The target, a bacterial polymerase beta nucleotidyltransferase domain-containing protein: MLDIENYQRKIISICQKYRVKSLSIFGSALTEHFNESSDVDFLIELEGAVDGIKRYMNVKFELEELFSRPVDLVMPKSLKNSRIKEYIFSNIKTVYAS

The starting binder, an antibody Fv: VH: QVQLQESGPGLVKPSETLSLTCTVSGGSISNRLYQWGWIRQPPGKGLEWIGSIDGSGSTNYNPSLKSRVTISVDTSKNQFSLKMNSMTAADTAVYYCARVRKLPLSRSYDRYELVVDYWGQGTLVTVSS VL: QSALTQPPSVSGAPGQRVAISCTGSSANIGAGAAVHWYQQLPRTAPKLLIYGYGIRRSGVPDRFSGSQSGTSASLVITGLQPEDEADYFCQSWDVSTGSVVFGTGTKVTVL

A model of the two together, with the target as the first chain:
Amino acid sequence: MLDIENYQRKIISICQKYRVKSLSIFGSALTEHFNESSDVDFLIELEGAVDGIKRYMNVKFELEELFSRPVDLVMPKSLKNSRIKEYIFSNIKTVYAS
Amino acid sequence: QVQLQESGPGLVKPSETLSLTCTVSGGSISNRLYQWGWIRQPPGKGLEWIGSIDGSGSTNYNPSLKSRVTISVDTSKNQFSLKMNSMTAADTAVYYCARVRKLPLSRSYDRYELVVDYWGQGTLVTVSS
Amino acid sequence: QSALTQPPSVSGAPGQRVAISCTGSSANIGAGAAVHWYQQLPRTAPKLLIYGYGIRRSGVPDRFSGSQSGTSASLVITGLQPEDEADYFCQSWDVSTGSVVFGTGTKVTVL
């Protein structure tokens, strides 16, 4: 299980810099199966559309630097399968909300 | 913090093969976020990409050098190496080994760019005529 | 294959603003590839200064900033300091060759 609290200040700083509306962790990082080969999965919503692609990529790059591992950023509107969406939202931990 | 140390001869005869090794400490060469690369700089001149390799052996080479360059990795020694054939005076340069960061262009990491994240101190290789 | 084009040199007095241009093509910067910047102090290895779409590396002063638009990028140094005297290289990704491409380099002189 990832100790997300150790990263909280830096996560807040990244989210404020790129105008992130919300950031939530999900997946293996919340379980005892999390290990050195695990990715870190986030659900992300950005504030506004201006420079959205560049802001999305920079958040990904800075989180990967922070965790020293691959990070997947999933936007809620990209989730088309209602069963998968429902499962993810039932199993998340919000780490930032503006 | 990661440290990179180049080793190899500082002098190479024309037409012979350059062989350099980079020893990585303070981090695993198998980390999926990184590749391991070589860049060179002729004295007083700019930077030229040679290529990189990841922990699985997948390579990226400068197309203009590809025919005479081989980069390899030895995960058991936490090392990677450069071989460059048919050396000439034009190949005289400082050679840097480097940690190269993958910057993914998609969520699946099947497309990415590269950025040079950390540089070794460099080693001068002179090709004597 | 072709390098990104930078001016050979720029200069400024302490406290002034200098800007370094980096001009590419539709095959690299114009394709949306990020532009990274390296500082090379005299007789030292380069070090990463700015990466991604304007991310300052940890420990890099706020007076350094990077931006890009179209086929070009710019590194701006405000409040120029004597220790900023160095060579600066931009770098991007060329989608046509699938390879790293460096800029030609710019010497910054502090007057």

The site centred on a helical stretch of the target, where hydrophobic M57 and F61 lay among K54, N58, K60 and the acidic E62, E64 and E65. CDR-H3 and CDR-L2 met this helix, while CDR-H1 reached the loops carrying S37, D39 and S68 to P70. Binder residues are prefixed H: or L: and numbered sequentially along each chain, without an antibody numbering scheme; target residues have no prefix.

All structures and binding outcomes here were computed, and none was measured. Each candidate was built from the best design so far, called the parent, and compared with it.

The first candidate combined H:K102R and L:Y53L. In CDR-H3, H:K102 only grazed E64, while in CDR-L2, L:Y53 lay against K54, M57 and F61 and hydrogen-bonded to N58 through its backbone. The change was predicted to hurt binding. The arginine found no lasting partner, and the leucine kept K54 and N58 but lost M57 and F61. Losing the ring's broad surface was a plausible cause, though the two replacements could not be separated.

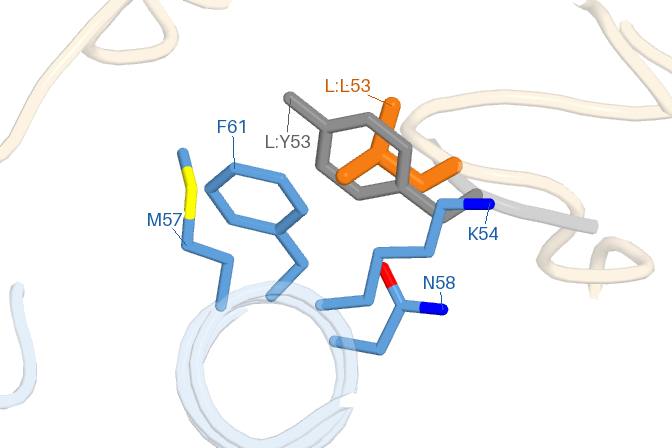
L:Y53L beside K54, M57, N58 and F61, with the old side chain in gray, the new one in orange and target residues in blue. Here and below, any dashes link polar atoms that lie close in one sampled model; some don't hold up in repeat predictions, and the text doesn't count them.

L:G52F put an aromatic ring on a CDR-L2 glycine that brushed N58 and F61. This variant's predicted engagement with the target faded sharply, and no reliable bound structure emerged. Glycine takes almost no room and allows unusual backbone angles, and phenylalanine may have compromised either property.

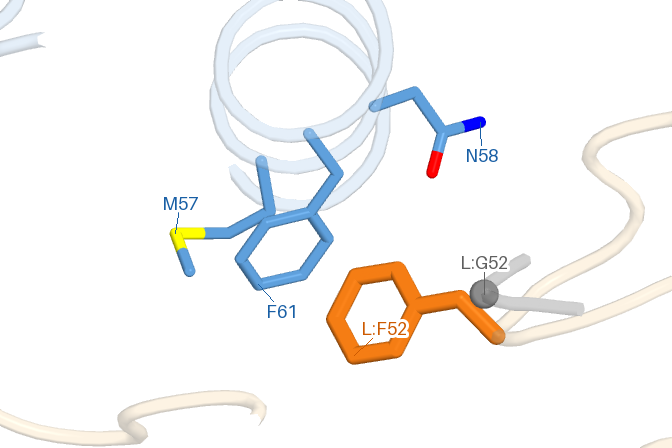
L:G52F with the target's M57, N58 and F61.

H:L103D replaced a CDR-H3 leucine that rested on F61. This form of the binder was modelled to grip the target far less tightly, and it could not be placed with confidence. Aspartate probably made a poor neighbour for a phenyl ring, since it is costly to strip of water, and it also brought negative charge toward an acidic helix.

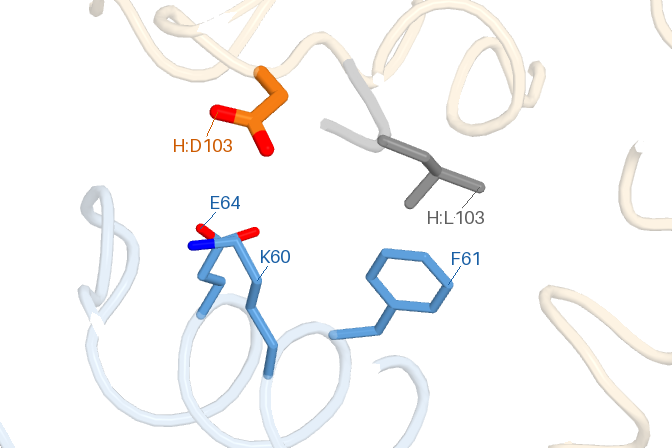
H:L103D, overlaid on the parent's pose, near K60, F61 and E64.

H:R101D reversed the charge of a CDR-H3 arginine that formed a salt bridge with E64 and a hydrogen bond to the backbone of F61. The change hurt predicted binding severely and left the pose uncertain. A short, acidic side chain could supply neither interaction and was likely repelled by the nearby glutamates.

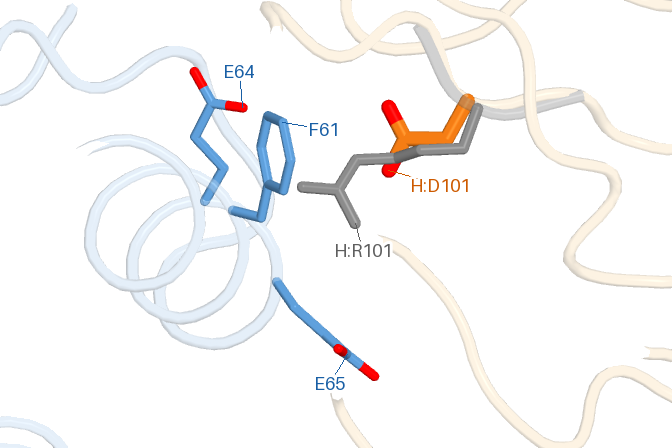
H:R101D, overlaid on the parent's pose, near F61, E64 and E65.

H:L103M/L:Y53Q altered the leucine on F61 together with the tyrosine spanning K54, M57 and F61. Computed engagement weakened. Methionine still met F61, but glutamine kept only K54 and the backbone bond to N58. Elsewhere, the backbone of L:S58 gained a hydrogen bond to E65, and H:R32 slipped off P70. The missing ring again looked a likely contributor, although methionine may have shared the blame.

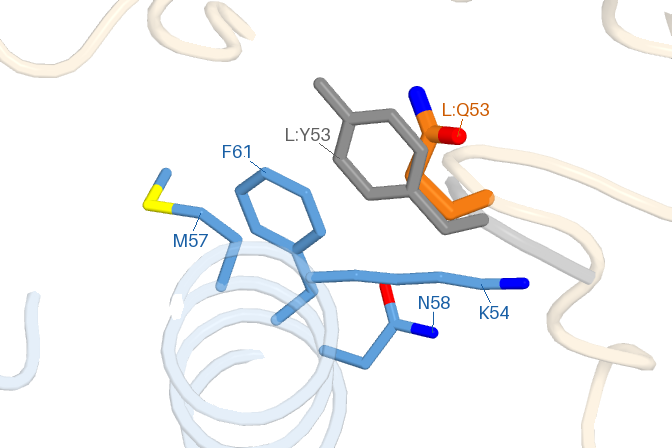
L:Y53Q alongside K54, M57, N58 and F61.

H:R101L/H:Y109I exchanged two CDR-H3 residues for aliphatic ones: the arginine bonded to E64 and F61, and a tyrosine lying against K60. The expected grip was much looser, with no dependable model of the complex. Leucine could not reproduce the arginine's polar bonds, which may have been enough to explain this, but the effect of H:Y109I alone remained unknown.

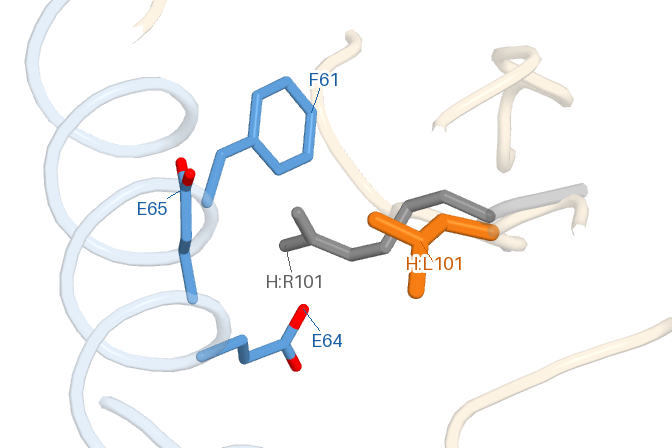
H:R101L, overlaid on the parent's pose, with F61, E64 and E65.

L:G52S added a small polar side chain to the glycine near N58 and F61. The change was predicted to hurt binding badly. Serine itself hydrogen-bonded to N58 and touched F61, yet its neighbour L:Y53 lost both F61 and its backbone bond to N58, and H:R32 lost P70. Even a small addition seemed to unseat the loop, so a new hydrogen bond was no guarantee of a better interface.

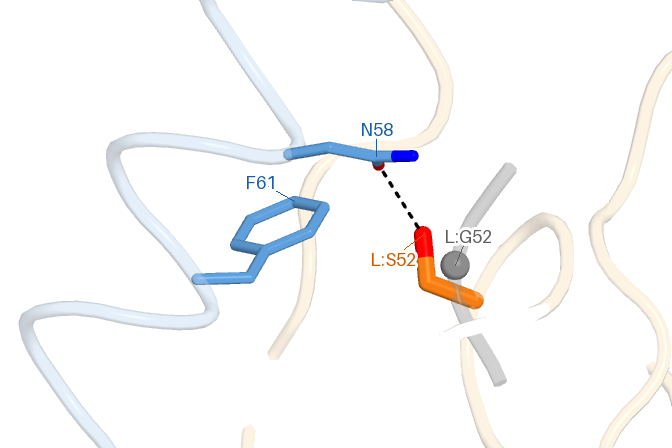
L:G52S next to N58 and F61.

H:P104H replaced a CDR-H3 proline that sat against K60. The variant's modelled engagement intensified, and it became the parent. The histidine made only glancing contact with M57, K60 and F61, so the contacts did not explain the gain. Releasing proline's constraint on the backbone may have let the loop settle more comfortably.

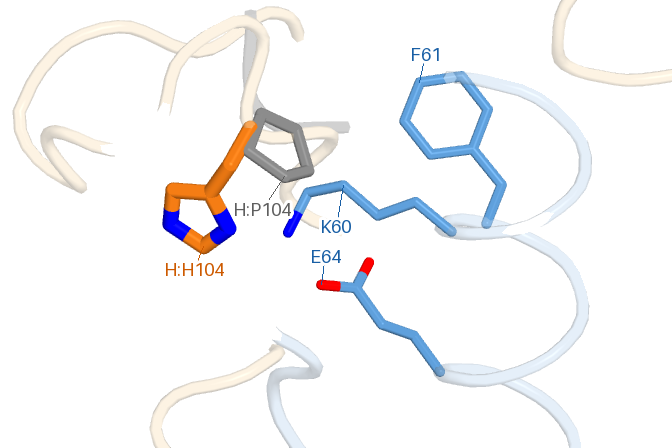
H:P104H near K60, F61 and E64.

H:S108G removed the side chain of a CDR-H3 serine that had no stable contact with the target. This form was predicted to grip more tightly and was carried forward with H:P104H. The glycine made no stable contact either, but H:R101 now lay against E65 and formed a salt bridge with it, and H:H104 hydrogen-bonded to E64. Added flexibility may have helped the loop present these residues to the acidic end of the helix.

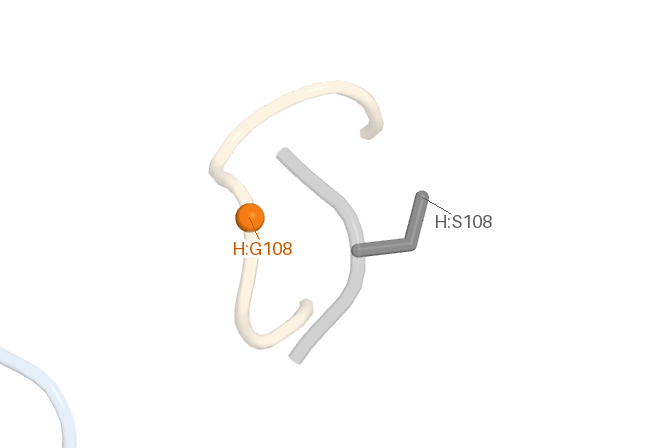
H:S108G, with no target residue close enough to be drawn.

L:G54T changed another CDR-L2 glycine, this one just within reach of N58. The change was computed to hurt binding heavily. Threonine hydrogen-bonded to N58, but the salt bridge from H:R101 to E65 disappeared, as did the contacts of H:H104 with E64. A branched side chain may have distorted the loop or nudged the target, with effects reaching the heavy chain.

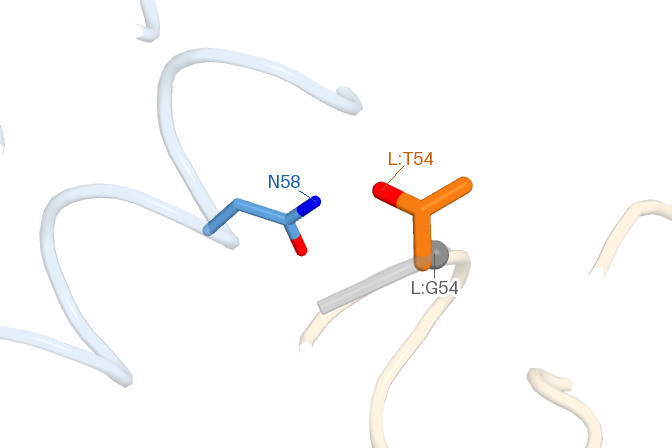
L:G54T beside N58.

L:Y53D acted on the tyrosine alone, which in this parent covered K54, M57, N58 and F61 and retained its backbone bond to N58. Predicted engagement fell steeply. Aspartate managed only a faint contact with K54. Although H:R101 gained packing against F61, H:H104 lost E64 and P70. The nearby lysine apparently could not make a small, charged residue a substitute for a broad ring.

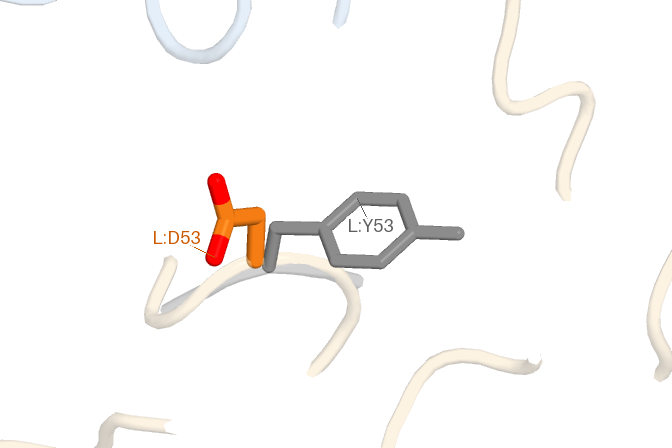
L:Y53D, with the old binder overlaid on the new pose and no target residue close enough to be drawn.

H:R101F put a ring in place of the arginine, which at this point engaged E65 and the backbone of F61. This form was modelled to hold the target far less tightly, and no convincing pose was found. Together with the aspartate and leucine results, this suggested that the position needed positive charge and hydrogen-bond donors, which bulk could not replace.

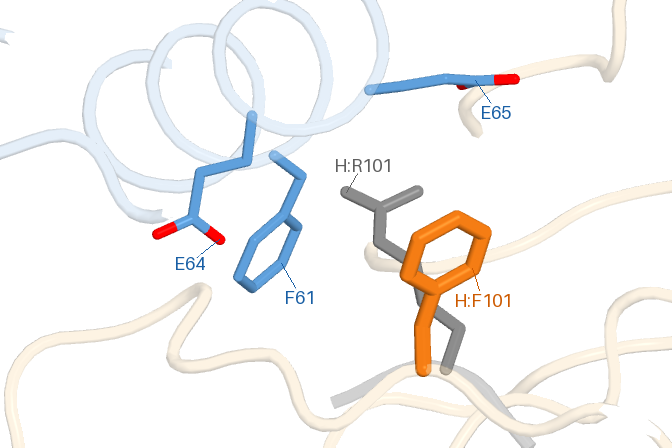
H:R101F, overlaid on the parent's pose, by F61, E64 and E65.

L:G52R introduced a long, basic side chain at the glycine bordering N58 and F61. The change was predicted to do great harm to binding. Arginine touched both residues and hydrogen-bonded to N58, but the pose shifted. H:L33 gained P70, H:L103 gained M57, and H:R101 traded its packing on E65 for F61, while H:H104 lost E64. The binder seemed to make room for the side chain at the expense of its earlier fit.

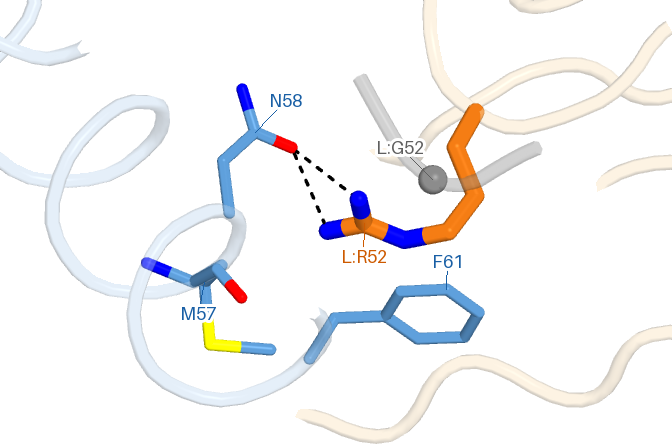
L:G52R among M57, N58 and F61.

L:G54P placed a rigid residue at the glycine that skimmed N58. The variant's expected engagement faded. Its backbone hydrogen-bonded to N58, but H:R101 lost E65 and H:H104 lost its hydrogen bond to E64. The penalty was milder than with threonine, though both results suggested that glycine's small size or freedom suited this spot.

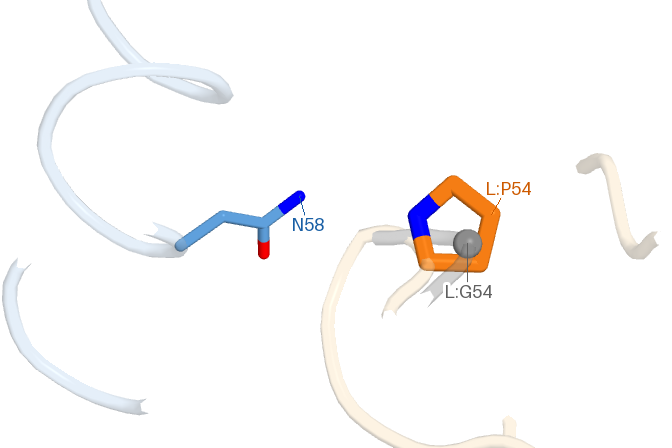
L:G54P next to N58.

H:W36L/L:A34L changed a tryptophan in CDR-H1 and an alanine in CDR-L1, neither in steady contact with the target. This form was predicted to grip more tightly, and it became the parent. H:L36 made no steady contact, whereas L:L34 reached F61. Extra hydrophobic cover for that ring was an appealing explanation, but neither replacement was tried alone. The gain came despite H:R101 losing E65 and H:H104 losing its bond to E64, so those contacts were apparently dispensable.

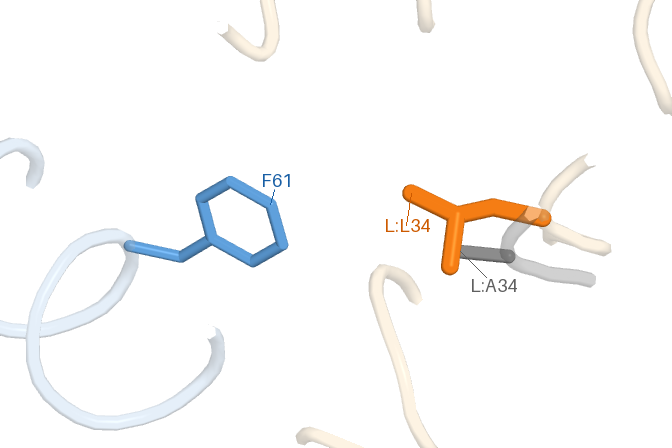
L:A34L with the target's F61.

L:Y53W enlarged the aromatic residue that now rested on K54, M57 and N58, with its backbone bonded to N58. The change was about neutral for predicted binding, and the parent kept its tyrosine. Tryptophan preserved that bond and the contacts with K54 and M57, but no longer lay against N58. Unlike leucine, glutamine and aspartate, it still reached M57, suggesting that a large flat ring mattered more than the tyrosine hydroxyl.

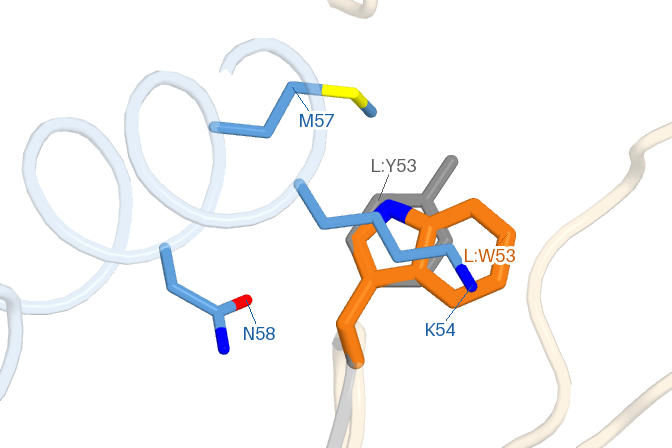
L:Y53W against K54, M57 and N58.

L:G52L tried an aliphatic side chain at the glycine close to N58 and F61. Modelled engagement dropped drastically, and the binder had no trustworthy placement. Aromatic, small polar, basic and aliphatic replacements had all fared badly here, which pointed to a need for glycine itself, whether for space or for backbone shape.

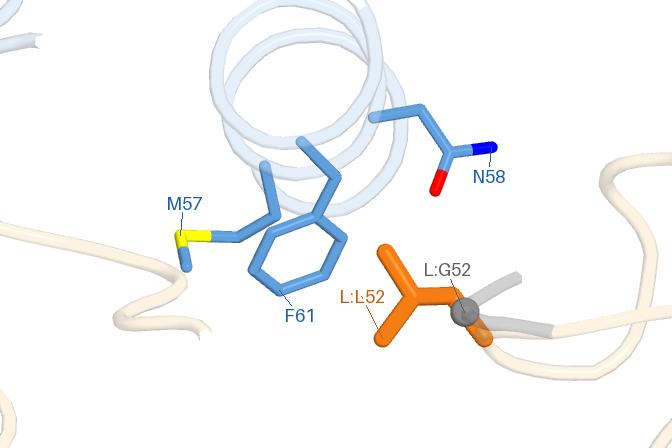
L:G52L, overlaid on the parent's pose, near M57, N58 and F61.

The best design overall carried H:W36L/H:P104H/H:S108G/L:A34L. It was predicted to bind far better than the starting antibody, with a confidently modelled interface.

Its sequence: VH: QVQLQESGPGLVKPSETLSLTCTVSGGSISNRLYQLGWIRQPPGKGLEWIGSIDGSGSTNYNPSLKSRVTISVDTSKNQFSLKMNSMTAADTAVYYCARVRKLHLSRGYDRYELVVDYWGQGTLVTVSS VL: QSALTQPPSVSGAPGQRVAISCTGSSANIGAGALVHWYQQLPRTAPKLLIYGYGIRRSGVPDRFSGSQSGTSASLVITGLQPEDEADYFCQSWDVSTGSVVFGTGTKVTVL

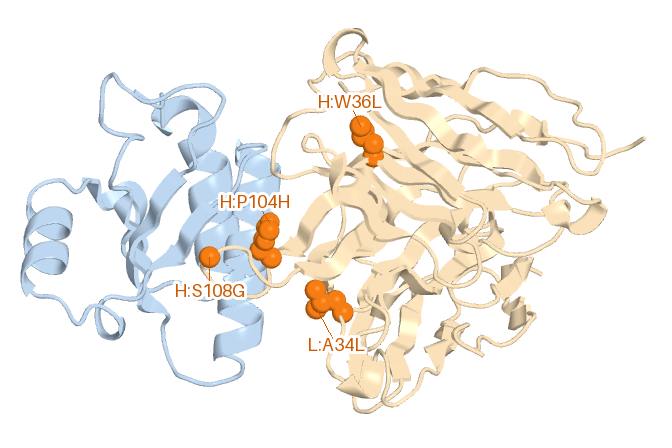
The final complex, with the target in pale blue, the binder in pale orange and side chains that differ from the start as orange spheres.

For this target, the predictions favored hydrophobic cover for F61, supplied in the final model by H:L103, L:L34 and L:I55, and a large aromatic residue at L:53 across K54 and M57. They favored arginine at H:101, pairing with E64 and bonding to the backbone of F61. Around that core, L:Y51 and L:R57 held E65, H:R32 and H:Y109 met D39 and P70, and H:N31 and H:L33 engaged the loop around S68, although none of these was varied alone. Histidine at H:104 and glycine at H:108 were preferred, perhaps for their effect on the shape of CDR-H3. The predictions argued against aspartate at H:101, H:103 or L:53, against hydrophobic substitutes for H:R101, and against replacing the glycines at L:52 and L:54, even when the new residue offered a hydrogen bond to N58.